Designing a small helical binder for Spiroplasma thioredoxin

Let's begin with a tryptophan. It sits on a loop of our target, thioredoxin from Spiroplasma, just ahead of the cysteine pair that thioredoxins use to reduce disulfides. Facing it is a minibinder of 75 residues. Every structure and every change in binding we discuss is a computer prediction, with no measurement behind it.

Here is the target: MSNILKVSKNDELDKAIQENKYVVLDFYADWCGPCKALAPVIQDVSKELDDVTFIKIDVDHAEELKNLFKISSIPTLVYFKNGQEVNKTFGFIPKPTLLNNVNNLKSDNK

And here is the starting design: SERLRRMFERYERIAAILYDASKRLYKRKKELKREGKEGSEEYKRVKRLMAIVFNLQMITFQILNTLKDLINAAD

This is the structural model for those sequences.
């Protein structure tokens, strides 16, 4: 069971980040090759981890959010724990790396 | 370290250039398809450039993520 939301507005995003313990944002666009490569990786991880909320943000339809997070390249993943940004990765990452990053969110290292 | 951060900034600029290039190539590919020019030499060249930009993006992202890990380890 996957928990993937699509958000374009700041109030929706802020609510989702505050209401969910572990959140990963995926800034993407339909034209972006590396984003297309990342999409199935996110899908696989979301199926394995039902306590992590993935939020897809289309930079072509969410300029306010693109500017707020100062996104200069896509895809960009931003990792939240308890409403706080704790990590950020750039571009495509393979499934083992994404799993490791998400599992690190759940550790007590912060 | 400041040296690692300067390198990171340089590759961020490269990533931004590649981001812009991929967006422009995709737009051109769509224009050519809409005009019925999928068999044209320009369409073939655009597709080849898109594949090259994709590979450059993947390498650049690997560099950026490695640099970020090194910067974080240096604290």
């Amino acid at each position: 069971m996957s928990n993937i939301l699509k958000v374009s507005k700041n109030d929706e995003l802020d609510k989702a980040i505050q209401e969910n313990k572990y959140v990963v944002l995926d800034f993407y666009a339909d034209w972006c090759g590396p984003c297309k490569a990342l999409a199935p990786v996110i899908q696989d991880v979301s199926k394995e981890l039902d306590d992590v909320t993935f939020i897809k943000i289309d930079v072509d339809h969410a300029e306010e959010l693109k500017n707020l997070f100062k996104i200069s390249s896509i895809p960009t993943l931003v990792y939240f724990k308890n409403g706080q940004e704790v990590n950020k990765t750039f571009g495509f990452i393979p499934k083992p790396t994404l799993l490791n990053n998400v599992n690190n969110l759940k550790s007590d290292n912060k | 370290s400041e040296r690692l951060r300067r390198m990171f900034e340089r590759y961020e600029r490269i990533a931004a250039i590649l981001y812009d290039a991929s967006k422009r190539l995709y737009k051109r590919k769509k224009e050519l398809k809409r005009e019925g020019k999928e068999g044209s030499e320009e369409y073939k060249r655009v597709k080849r450039l898109m594949a090259i930009v994709f590979n450059l993006q993947m390498i650049t992202f690997q560099i950026l993520n490695t640099l970020k890990d090194l910067i974080n380890a240096a604290d």

The binder meets the target with two helices. On the first, Y19, K23 and Y26 gather around that tryptophan, the target's W31, while F8 reaches the target's F90. On the second, F54, Q57, M58 and F61 cover the target's P34. Further along, binder residues L64 and N65 lie against F90, and N65 and K68 form hydrogen bonds to the backbone of the strand that carries it.

Trial 1. Q57E and F61H together are a large predicted gain for binding. Both are on the second helix, and E57 rests on the target's P34 as the glutamine did. The phenylalanine spanned target residues P34, P75, F90 and G91, whereas the smaller, more polar histidine keeps just F90 and G91. Elsewhere, the binder's K23 gains a salt bridge to the target's D60, N65 picks up the target's T89, and K68 trades its hydrogen bond to the target's K88 for simple contact. We cannot divide the credit from this comparison, and both swaps go forward.

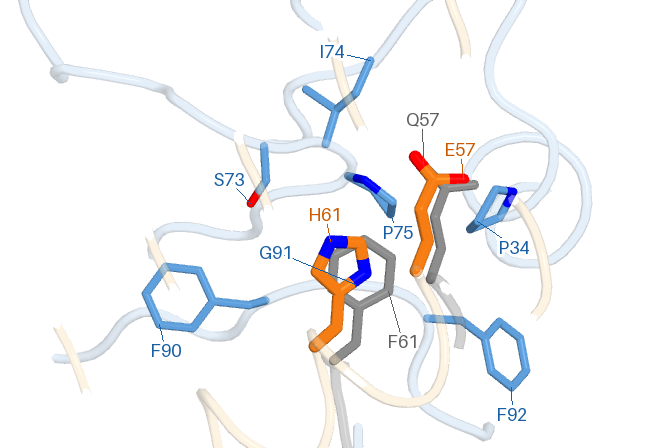
Here are Q57E and F61H beside target residues including P34, F90 and G91, with old side chains in gray, new ones in orange and the target's residues in blue. Here and below, any dashes link polar atoms that lie close in one sampled model; the description keeps to bonds found in a majority of the models.

Trial 2. The R24A variant should bind more tightly than the best design so far. Neither side chain at this first-helix position holds a contact with the target, so the contacts offer no explanation. Alanine favors helices and may steady this one, but that is a guess. We keep A24.

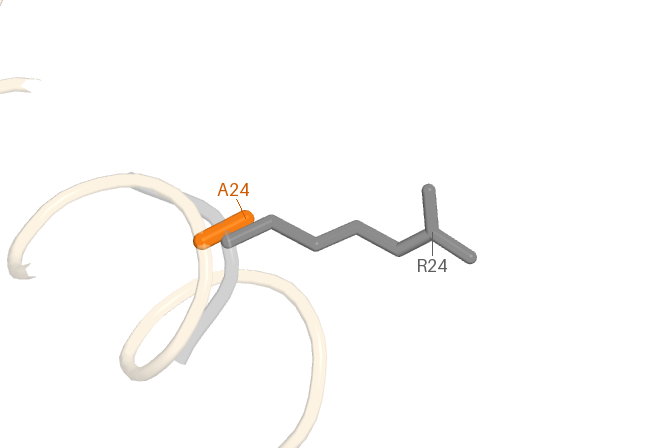
This is R24A, with no target residue near enough to draw.

Trial 3. We compare the A15E and L64V variant with the best design so far, and its predicted binding is far worse. A15 only grazed the target's S72 and S73, and L64 lay against its F90; neither replacement keeps a steady contact. The binder shifts, making new hydrogen bonds at the target's D30 and W31, while its F8 leaves F90 and its Y19 leaves S73 and I74. Valine may be too short, or glutamate may be unwelcome beside that loop. Both swaps are dropped.

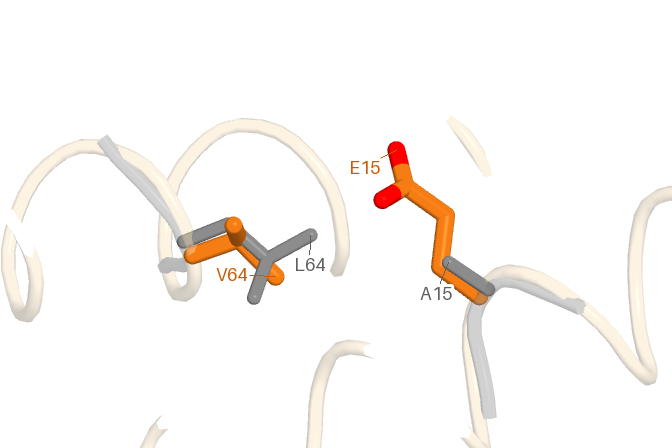
A15E and L64V appear with the old binder overlaid on the new pose, and no target residue is near enough to draw.

Trial 4. Y19I is a large loss for predicted binding. On the first helix, the tyrosine touches the target's W31, S73 and I74. Isoleucine retains W31 and S73 but lets go of I74, and a new hydrogen bond from the binder's S22 to the W31 backbone does not make up the difference. A long, flat ring probably fills the space between these loops better than a short, branched chain. Y19 stays.

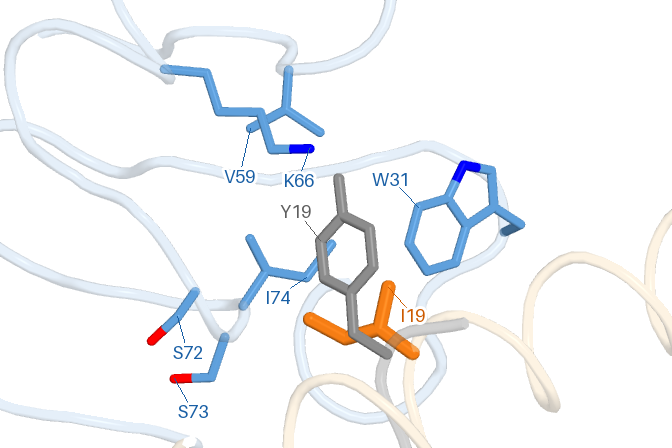
Y19I is shown among target residues including W31, S73 and I74.

Trial 5. The H61Q variant is expected to bind much less tightly than the best design so far. Glutamine keeps the histidine's contacts with the target's F90 and G91, and even adds a hydrogen bond to the backbone of I74. However, the binder's E57 comes away from P34 and its M58 from F92. Perhaps a flexible amide seats the second helix less well than a rigid ring. We keep the histidine.

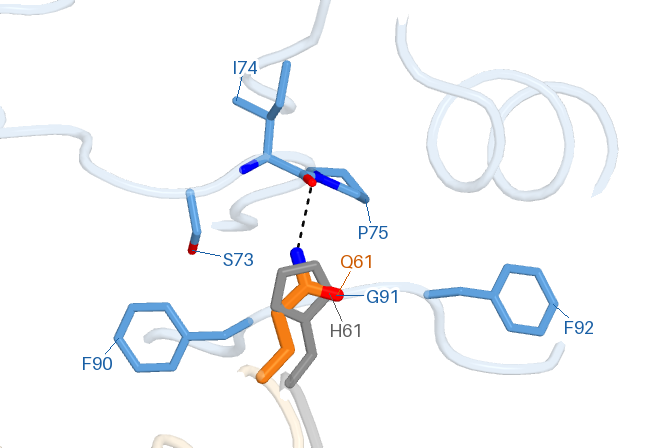
H61Q is shown near the target's I74, F90, G91 and F92.

Trial 6. Set against the best design so far, H61N is computed to bind far worse. The shorter amide also touches the target's F90 and G91, and finds a hydrogen bond to S73. Again the binder's E57 loses P34, and this time its N65 loses T89. Notice that an extra hydrogen bond need not be a net gain, presumably because both partners must give up water to form it. H61 remains.

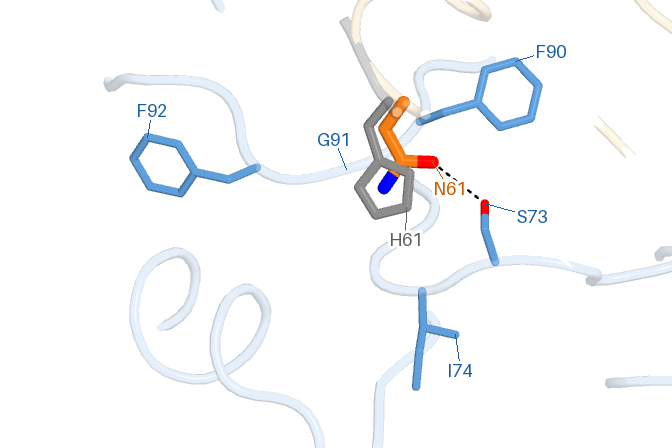
H61N is shown near the target's S73, F90 and G91.

Trial 7. Y19E is a predicted loss for binding. Glutamate still touches the target's W31 and S73, and replaces the tyrosine's packing on I74 with a hydrogen bond to its backbone. Meanwhile the binder's F8 leaves F90, and the salt bridge from K23 to the target's D60 disappears. The setback is smaller than with isoleucine, possibly because I74 is still engaged, but neither substitute offers an aromatic face. We stay with tyrosine.

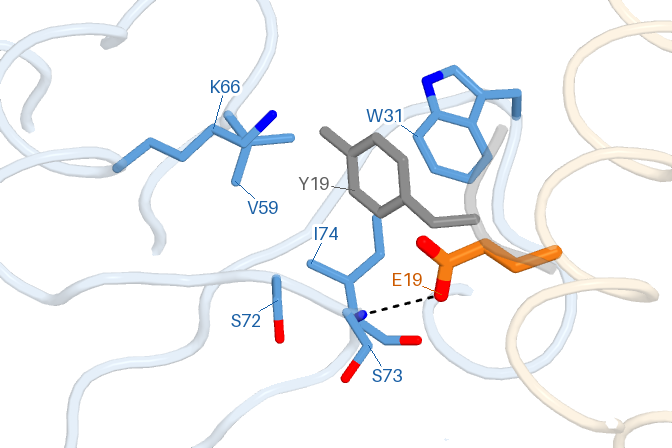
Y19E is shown among target residues including W31, S73 and I74.

Trial 8. The K68H variant should bind about as well as the best design so far. Near the end of the second helix, the lysine is here modelled with its hydrogen bond to the target's K88 backbone in place. Histidine instead leans against K88 and F90. Either arrangement seems adequate at this edge of the interface, and K68 is retained.

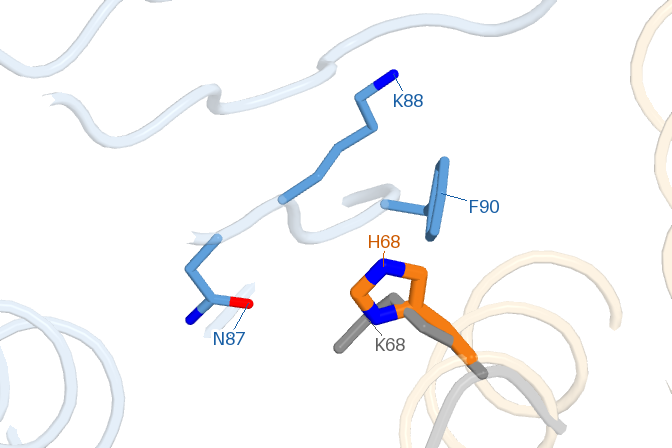
K68H is shown beside the target's N87, K88 and F90.

Trial 9. When E12Q is weighed against the best design so far, its predicted binding comes out roughly equivalent. On the first helix, glutamate and glutamine alike merely brush the target's S72, which suggests that the negative charge contributes little. The swap is not adopted.

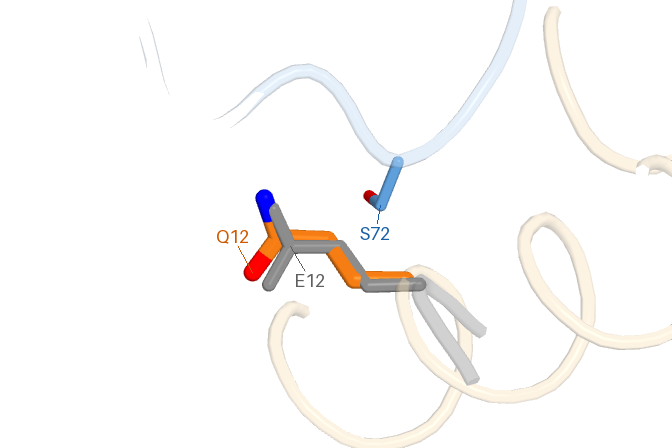
E12Q is shown beside the target's S72.

Trial 10. A15G is essentially neutral for predicted binding. Glycine skims the target's S72 and S73 just as alanine does, so the methyl group appears dispensable. That tells us little about the larger, charged glutamate of trial 3. We leave A15 in place.

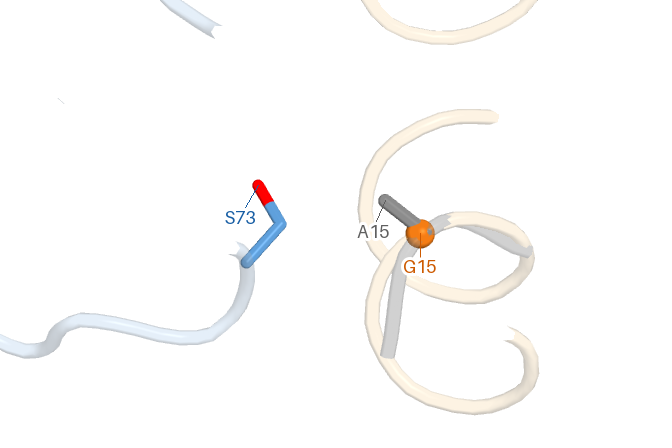
A15G is shown beside the target's S73.

Trial 11. The L64A variant should bind far less tightly than the best design so far. Alanine cannot reach the target's F90 as leucine does. The binder's N65 also loses its packing on T89 and F90, and K23 loses its salt bridge. New contacts, from the binder's E12 to F90 and from H61 to P34 and F92, fail to compensate. Leucine's nonpolar bulk on the ring seems important, so valine may well have contributed to the loss in trial 3. L64 stays.

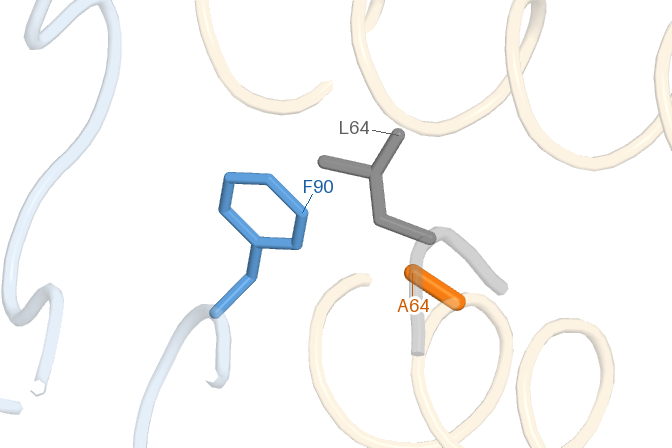
L64A is shown beside the target's F90.

Trial 12. We test H61F against the best design so far, and the computed binding is far worse. This restores the original phenylalanine while leaving E57 in place, so it isolates the histidine's value in this design. The larger ring regains the target's P34 and P75, though the binder's N65 loses T89. More contact has not helped, and the contacts alone do not say why. With both amides also faring badly, I infer that this spot suits a ring that is both compact and polar. We keep H61.

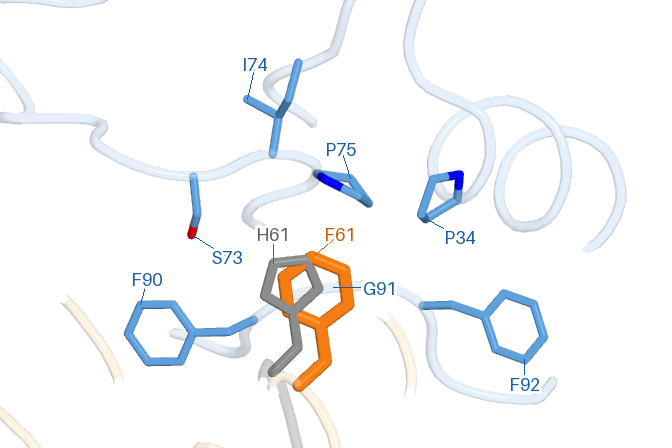
H61F is shown among target residues including P34, P75, F90 and G91.

Trial 13. L64H is a large predicted loss for binding. Histidine does reach the target's F90, but the binder's F8 loses that ring, N65 loses T89, and the K23 salt bridge breaks. H61 makes the same new contacts as in trial 11. So touching F90 is not enough, and position 64 probably needs leucine's shape and greasy surface as well as its reach. The leucine remains.

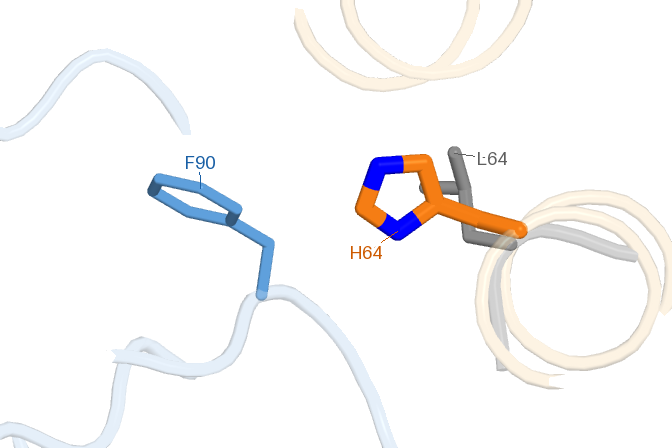
L64H is shown beside the target's F90, with the old binder overlaid on the new pose.

Trial 14. The variant with Y26H and E57R is expected to bind far less tightly than the best design so far. Y26 lay against the target's W31, and E57 against its P34. Now the binder adopts a different pose altogether: H26 hydrogen-bonds to the target's D14 and touches Q18, while R57 forms a salt bridge with D14 and a hydrogen bond to the G83 backbone. A smaller ring or a reversed charge could have unsettled the original fit, and we cannot tell which. Neither swap is kept.

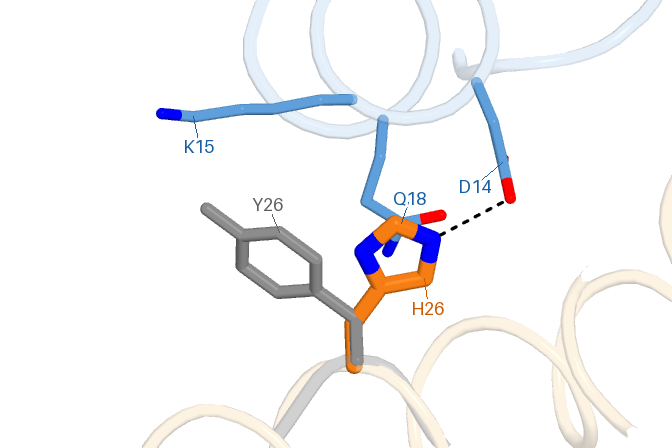
Y26H is shown near the target's D14, K15 and Q18, with the old binder overlaid on the new pose.

Trial 15. Compared with the best design so far, E12K has much the same predicted binding. The glutamate's faint touch on the target's S72 goes, and lysine finds no steady partner. Negative, neutral and positive side chains all fare alike here, as we might expect at the fringe of the site. E12 stays.

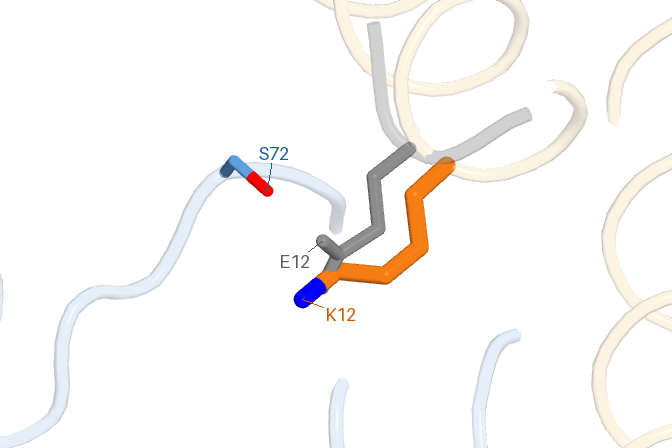
E12K is shown beside the target's S72.

Trial 16. M7R is a predicted gain for binding. Neither methionine nor arginine at this first-helix position has a lasting contact with the target, so the contacts leave the gain unexplained. Arginine may suit an exposed surface better. A simple rule about net charge seems unlikely, since removing an arginine helped in trial 2. We carry R7 forward.

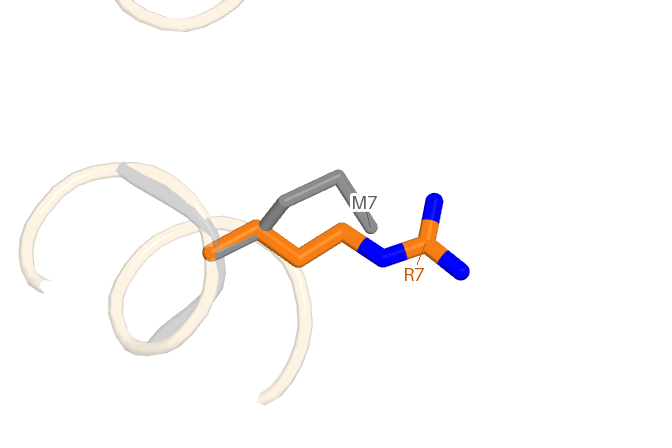
This is M7R, with no target residue near enough to draw.

The best design overall therefore carries M7R, R24A, Q57E and F61H. It is predicted to bind far better than the start, and its interface is modelled with confidence.

Here is its sequence: SERLRRRFERYERIAAILYDASKALYKRKKELKREGKEGSEEYKRVKRLMAIVFNLEMITHQILNTLKDLINAAD

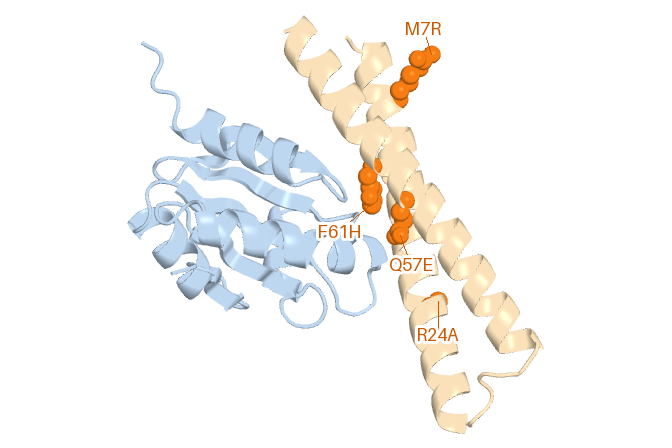
The whole final complex shows the target in pale blue, the binder in pale orange and the side chains that differ from the start as orange spheres.

So what does this target want? The predictions favor covering its W31, P34 and F90. Around W31, they favor tyrosine at binder position 19, reaching across to I74, with S22, K23 and Y26 alongside and K23 paired with the target's D60. Over P34 lie the binder's F54, E57 and M58, although none was tested alone. At F90, the clearest preferences are a compact, polar histidine ring at position 61 and a nonpolar leucine at 64, accompanied by F8 and by N65's hydrogen bond to the target backbone.

Binder positions 12, 15 and 68 tolerate the single swaps tried, and away from the interface the predictions favor arginine at 7 and alanine at 24. They argue against isoleucine or glutamate at 19, amides or phenylalanine at 61, a smaller or more polar residue at 64, and Y26H combined with E57R. Above all, they warn against choosing a swap merely because it adds a contact or a hydrogen bond.